Scientist: The target is an arsenate reductase from Gammaproteobacteria: MMSIIKIYGIRNCDTVKKALKYLINKNIPHQYIDLRTDSISENEFKTMLDVIGLEILINKRSTTFRSLTEYEKKNINYELVLKFPTLIKRPVLVQDKRIMVGFNEKEYANFLVN

The starting binder is a nanobody: QVQLVESGGGLVQAGGSLRLSCAASRYTSSRKQVAWFRRAPGKEREFVAAILWLTGNTYYADSVKGRFTISRDHAKNTVSLQMNSLRPEDTAVYYCAITAIYSLIFPPGDYSYWGQGTRVTVSA

Co-folded model of the target and the binder:
């Protein structure tokens, strides 16, 4: 049995809007998880870290990241991500332990072949 | 459009070394994972090694750990596989492949772009 596709993002982000529109237009069943209002669970965060790691997951070029203290930059954990959801790159597409970051139509099509 | 070209294959004696290269064109995402697979005569493709382009993190099949090294060159948009201490059972066609999907099990079905392969023959 295949897990439902989950997409994590922030609704007013252009790339997230494009990804959601793609999933809807292709009639792909999915669960949208808003990083600000729904919050990522600790287990979901740990799964993302296990598969892709902090360097891929965290948007180090964001204003949010650049405003962190040096200690915070070196110790990004679940509590910090809950406090500052914009630290997470967007969107994150997940099915079981398969994860993509960002949006590209050809790559989404490949991910959704199942 | 996206083109992967492998090179560096050939005939080598057991215990020898070869360096394979995979050149990618028209694939611009830095979020790619690049992998080497191989297919021995009469067998299915098997995973050899992978590298996460952005981080440089590497992964190896147990059968090649300690002997093979995967590396990347950002400037040339290439990935290389240094194969040392080669054995006759390493004889295969070696393929490079690209995906944007991150996974810890590297199934061939997750890879959307494949090269045509380069043949490696290891003689006793």

How does it sit on the target?

Colleague: Mostly through CDR3. Numbering sequentially along each chain, with no antibody scheme, binder I101 rests against target R98, M100 and F111. Binder Y102 lies against target I52, I56 and I99 and makes a backbone-to-backbone hydrogen bond with I99, while binder D110 forms a salt bridge with target R98. From CDR2, L54 and T55 meet target I56, and from CDR1, Y27 hydrogen-bonds to target E107. All structures and outcomes here come from computational prediction, with nothing measured in an assay.

Scientist: What does S103D do? That CDR3 serine only grazes target V51 and K97.

Colleague: The design ranks far worse, and the nanobody has no reliable predicted placement. The site may be too tight for a larger, charged side chain.

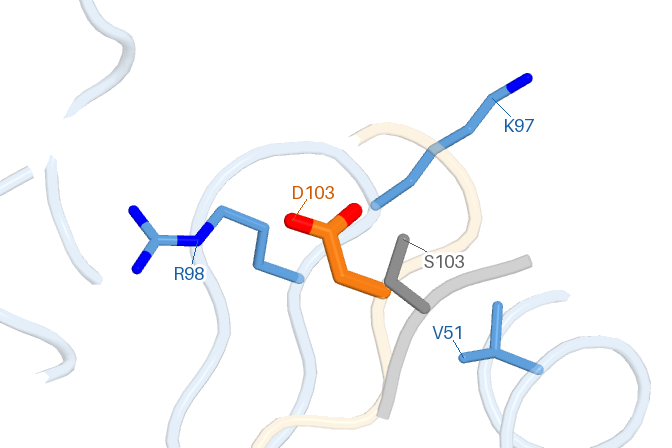
S103D beside target V51, K97 and R98, with the old side chain gray, the new one orange and target residues blue. Each close-up shows one of several predicted models, with close polar atoms joined by dashes; the text goes by what most predictions agree on, which may be fewer bonds.

Scientist: And I101Q, changing the isoleucine that sits on target R98, M100 and F111?

Colleague: Predicted affinity is far lower, with no convincing bound arrangement. Methionine and phenylalanine make a greasy surface, which probably offers glutamine's amide little in return for the water it sheds.

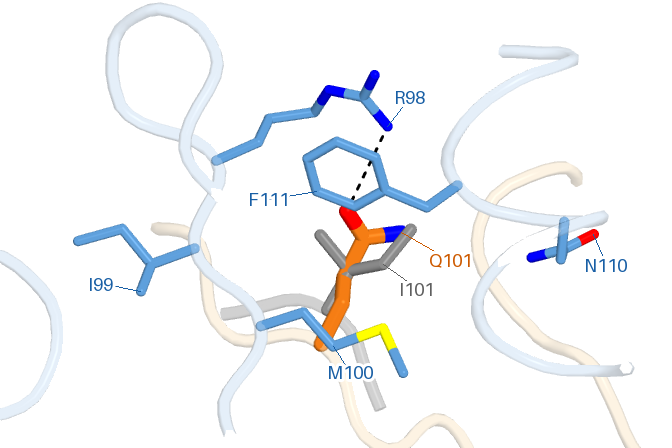
I101Q with target R98, I99, M100, N110 and F111.

Scientist: In CDR2, T55 leans on target E55 and I56. How does T55R fare?

Colleague: It ranks worse. Arginine might seem a natural partner for that glutamate, but the placement is too uncertain to show any pairing. Its length may be awkward here.

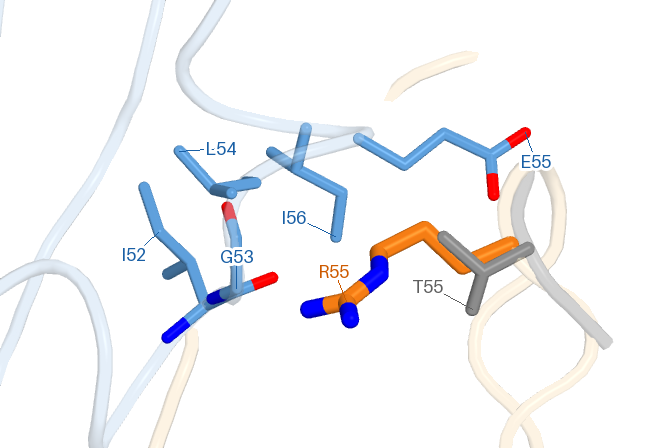
T55R laid onto the earlier design's pose, near target I52, E55 and I56.

Scientist: What about L104N, where the CDR3 leucine brushes target D50 and V51?

Colleague: That is a far poorer predicted binder, without a dependable pose. Even with so little contact, leucine may shelter the target valine or support the loop in a way polar asparagine cannot.

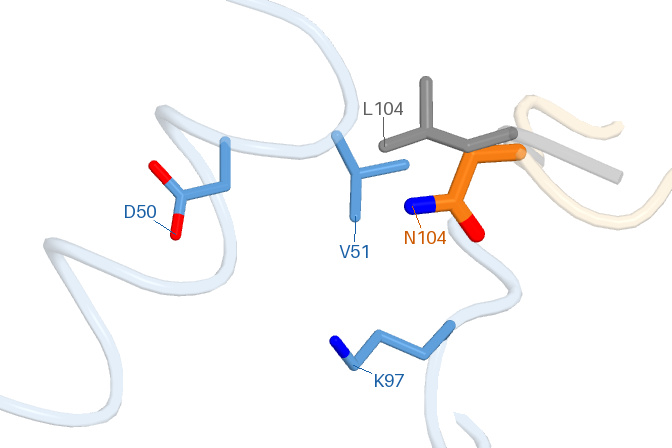
L104N near target D50, V51 and K97.

Scientist: P107, also in CDR3, has no consistent contact with the target. What happens with P107R?

Colleague: Predicted affinity is higher, and this becomes the working design. The new arginine lies near target R98, a like charge that should repel it, so the contacts don't explain the gain. Replacing proline might relieve a constraint on the loop.

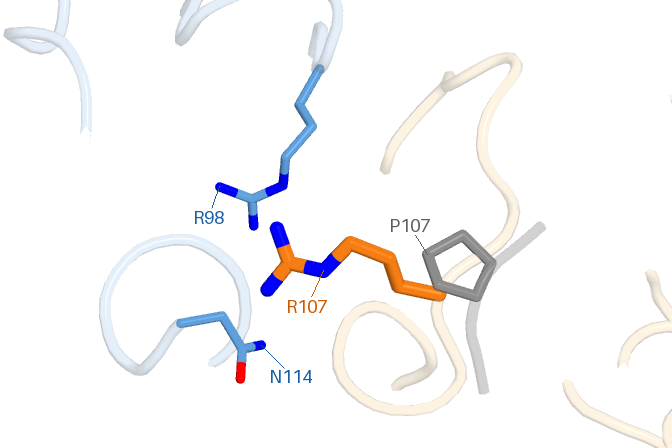
P107R with target R98 and N114.

Scientist: Suppose we add L52Y/T55Q/Y111F. Binder L52 grazes target I56, T55 rests on target E55 and I56, and binder Y111 just reaches target N110.

Colleague: It ranks about the same, so these mutations are left behind. Binder Y52 and Q55 hydrogen-bond to the backbones of target V51 and I52, respectively, and the new phenylalanine stays peripheral. However, binder I101 loses its packing against target R98 and M100, so gains and losses may cancel.

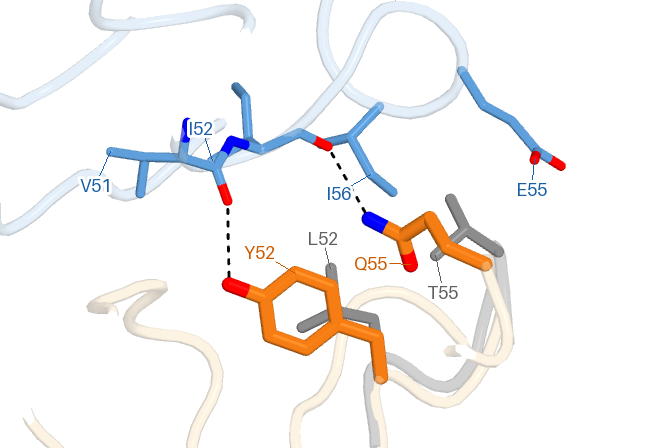
L52Y/T55Q beside target V51, I52, E55 and I56.

Scientist: How about S103K? In the working design, the serine lightly touches target V51, K97 and R98.

Colleague: Predicted affinity is much lower, and no clear pose emerges. Lysine could be repelled by the two basic residues, but since aspartate also fares badly, limited room is the simpler inference.

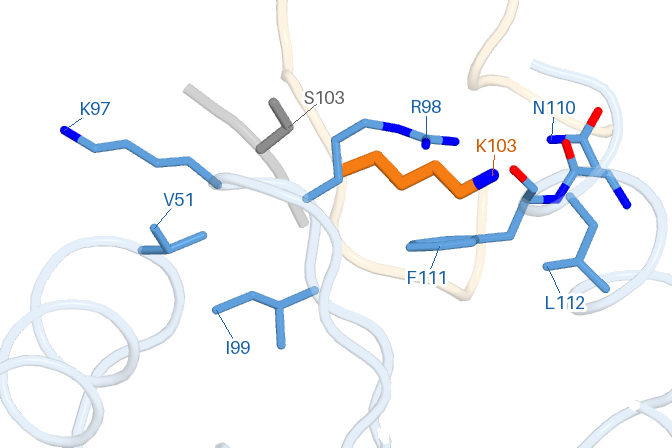
S103K laid onto the earlier design's pose, with target residues including V51, K97 and R98.

Scientist: Take I101L/S103I/S112G. Binder I101 covers target R98, M100 and F111, S103 has those same light contacts, and binder S112 hydrogen-bonds to target E107 and N110.

Colleague: The design ranks far worse and cannot be placed reliably. It reshapes a central hydrophobic side chain, enlarges position 103 and removes a hydrogen-bonding hydroxyl. Any of these could contribute.

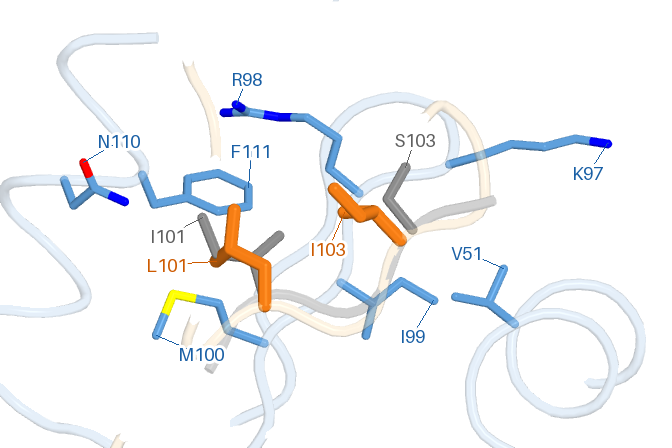
I101L/S103I among target residues including V51, R98, M100 and F111.

Scientist: And S112R alone, replacing the serine that bonds to target E107 and N110?

Colleague: Predicted affinity is essentially unchanged, and the working design keeps serine. Arginine gives up the hydrogen bonds and lies against target N110, while binder Y102 gains packing with target I99. Those bonds seem replaceable.

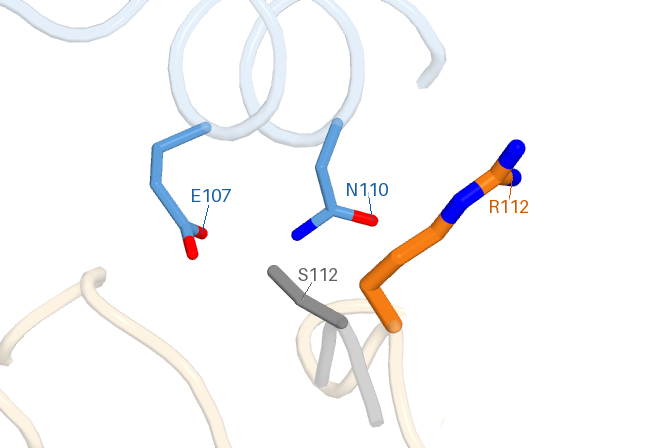
S112R next to target E107 and N110.

Scientist: N57 in CDR2 makes no lasting target contact. What does N57T give?

Colleague: A better predicted binder, so N57T joins P107R in the working design. Threonine makes no lasting contact either, and the interface offers no explanation. An effect on the shape of CDR2 is possible.

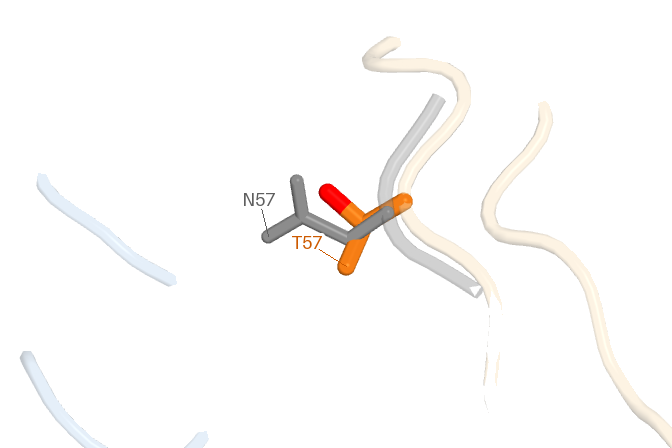
N57T, with no target residue close enough to be drawn.

Scientist: What of Y102W? The tyrosine lies on target I52 and I56 and pairs its backbone with target I99.

Colleague: It ranks far worse, with no trustworthy pose. Tryptophan is also aromatic, but its larger double ring may not fit against those isoleucines while the backbone stays paired.

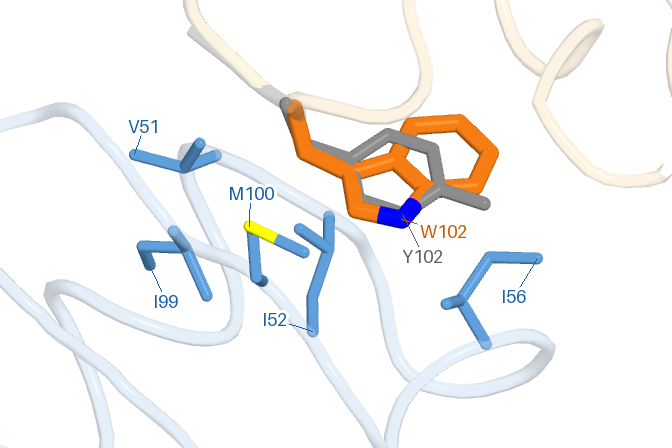
Y102W with target V51, I52, I56, I99 and M100.

Scientist: Consider L104F/D110N/Y111S. Binder L104 now rests on target V51. Binder D110 has its salt bridge to target R98 and hydrogen bonds to target N110 and N114, and binder Y111 skims target N110.

Colleague: Predicted affinity is far lower. The phenylalanine reaches target D50 and V51, and the serine remains marginal. The new asparagine keeps the backbone bond to target N110, but loses N114 and offers R98 only a hydrogen bond. Losing the salt bridge is a plausible cause, though the other mutations may share responsibility.

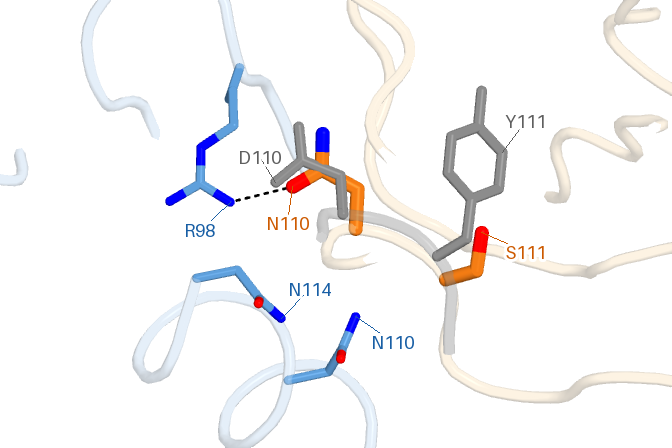
Binder D110N/Y111S near target R98, N110 and N114.

Scientist: And Y102P, at the tyrosine that packs against target I52 and I56 and bonds to the I99 backbone?

Colleague: This is a much poorer predicted binder, and its placement is unresolved. Proline removes the aromatic ring, lacks a backbone NH and restricts the chain, so it probably disturbs both packing and pairing.

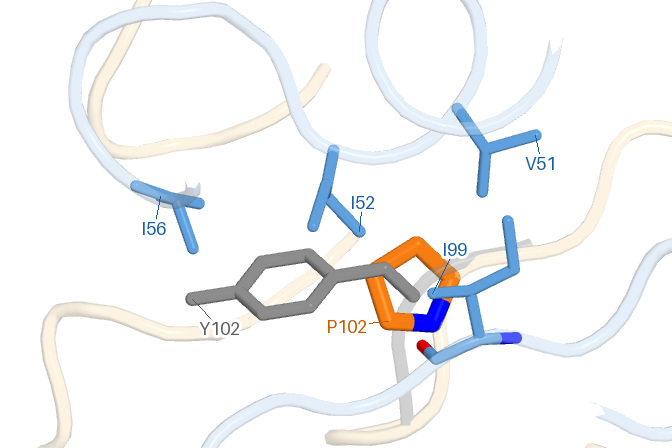
Y102P beside target V51, I52, I56 and I99.

Scientist: A100 in CDR3 sits against target E107. How does A100L compare?

Colleague: It ranks worse. Leucine adds contact with target N104 and a backbone hydrogen bond to E107, and a few contacts appear elsewhere. But binder Y27 loses its bond to target E107, and binder T55 and I101 lose packing with target I56 and R98, respectively. The extra bulk may shift the nanobody off a better fit.

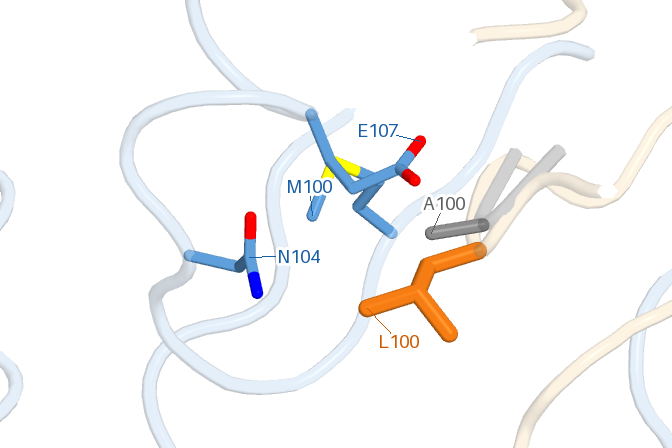
A100L with target M100, N104 and E107.

Scientist: Binder S103 now lies against target R98. What does S103R do?

Colleague: Predicted affinity is far lower, with no settled pose. A long, positive side chain beside a target arginine could add repulsion to the crowding already suspected here.

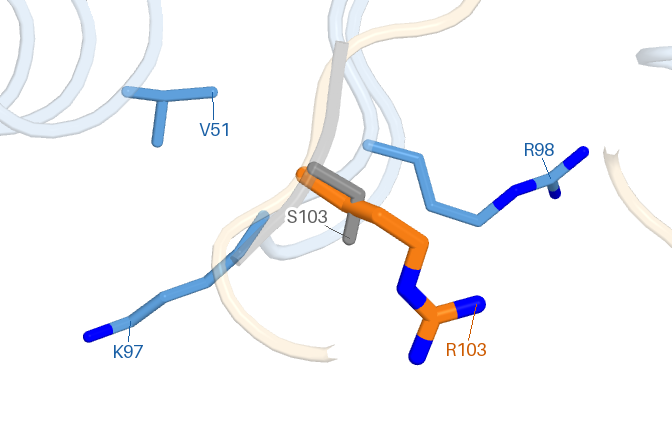
S103R near target V51, K97 and R98.

Scientist: What about T99Q? That CDR3 threonine only brushes target N110.

Colleague: The design ranks far worse and lacks a credible placement. So faint a contact doesn't account for that. The short, branched threonine may help position the stretch of loop that follows it.

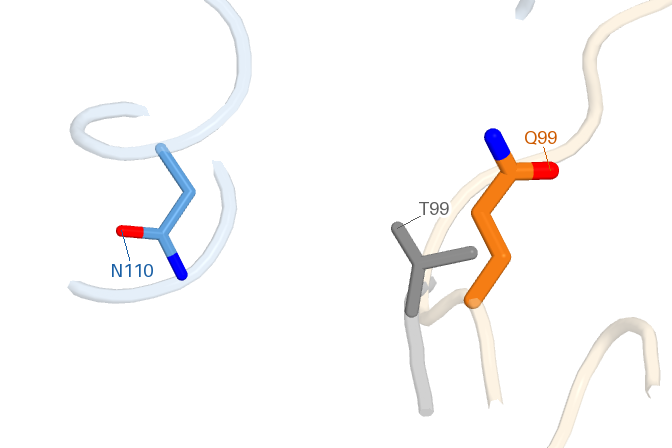
T99Q beside target N110.

Scientist: And S103D in the current background, with the serine resting on target R98?

Colleague: It is again a far poorer predicted binder, with an uncertain pose. A neighbouring opposite charge apparently isn't enough. With both acidic and basic replacements disfavored, serine's small size or its effect on loop shape probably matters most.

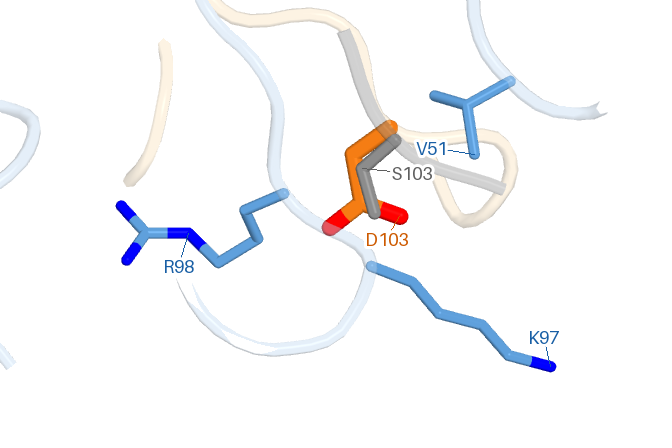
S103D with target V51, K97 and R98.

Scientist: How does R31M/Q33I/Y113E fare? In CDR1, R31 hydrogen-bonds to the backbone of target V101, and Q33 has no regular contact. In CDR3, Y113 grazes target K106 and E107.

Colleague: It ranks far better, and all three mutations enter the working design. Binder E113 forms a salt bridge with target K106, while M31 and I33 have no regular target contact. Binder S29 and S30 take over from Y27 in hydrogen-bonding to target E107, and binder S112 loses its bond to target N110. The new charge pair could help, as could the rearranged CDR1 or the removal of R31, which sits near positive target K89 in the starting design. No variant separates these effects.

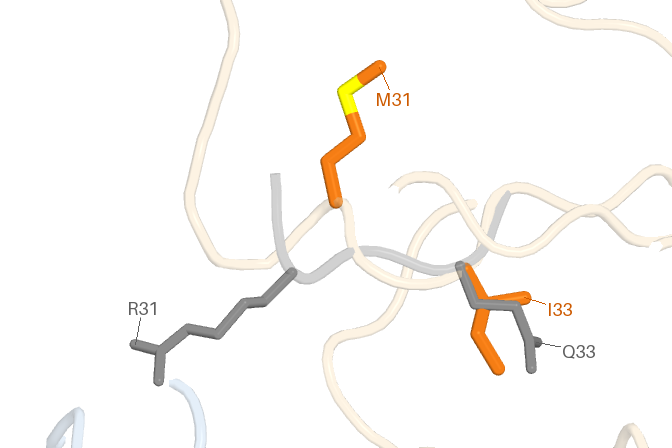
R31M/Q33I with the old binder laid onto the new pose, and no target residue close enough to be drawn.

Scientist: What about L52W/L54M/I101E? Both CDR2 leucines meet target I56, L52 only faintly, and binder I101 still covers target R98, M100 and F111.

Colleague: Predicted affinity is much lower, and the complex has no reliable arrangement. Burying glutamate against a hydrophobic patch would be costly, consistent with I101Q, although the CDR2 mutations may also contribute.

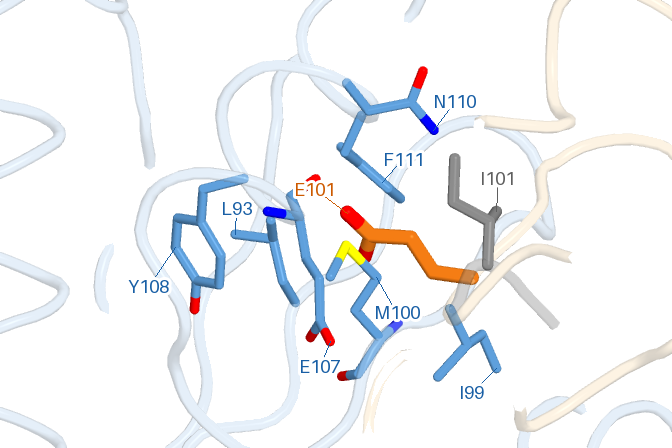
I101E laid onto the earlier design's pose, among target residues including I99, M100 and F111.

Scientist: Which design ranks best overall?

Colleague: The one carrying R31M/Q33I/N57T/P107R/Y113E, which ranks far better than the start and has a confidently predicted interface: QVQLVESGGGLVQAGGSLRLSCAASRYTSSMKIVAWFRRAPGKEREFVAAILWLTGTTYYADSVKGRFTISRDHAKNTVSLQMNSLRPEDTAVYYCAITAIYSLIFRPGDYSEWGQGTRVTVSA

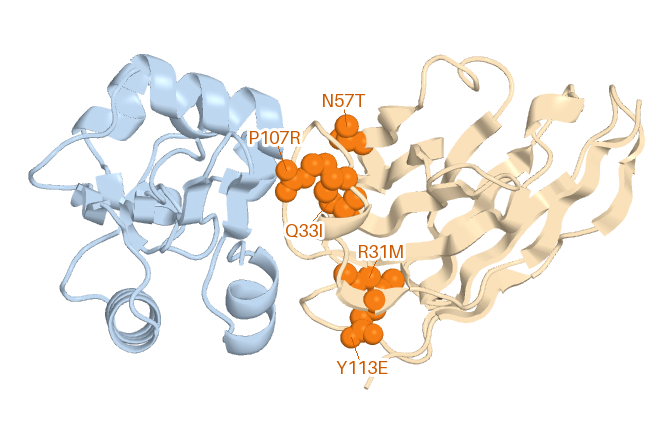
The whole final complex, with the target pale blue, the binder pale orange and side chains that differ from the start as orange spheres.

Scientist: So what does this target want from a binder?

Colleague: The predictions favor a closely fitted hydrophobic centre in CDR3. That means isoleucine at 101 against target R98, M100 and F111, tyrosine at 102 against target I52 and I56 with its backbone paired to I99, and leucine at 104 against target V51. Around these, they favor compact binder residues: T99, A100 and S103. In CDR2, L54 and T55 add cover over target I56.

At the edges, the best design pairs acidic binder D110 and E113 with target R98 and K106, and offers CDR1 serines to target E107, though none of these interactions is tested alone. Binder T57 and R107 each raise predicted affinity for reasons the contacts don't reveal.

The predictions argue against polar replacements at binder 101 or 104, tryptophan or proline at 102, arginine at 55, and larger side chains at 99, 100 or 103, even where the existing residue seems hardly to touch the target.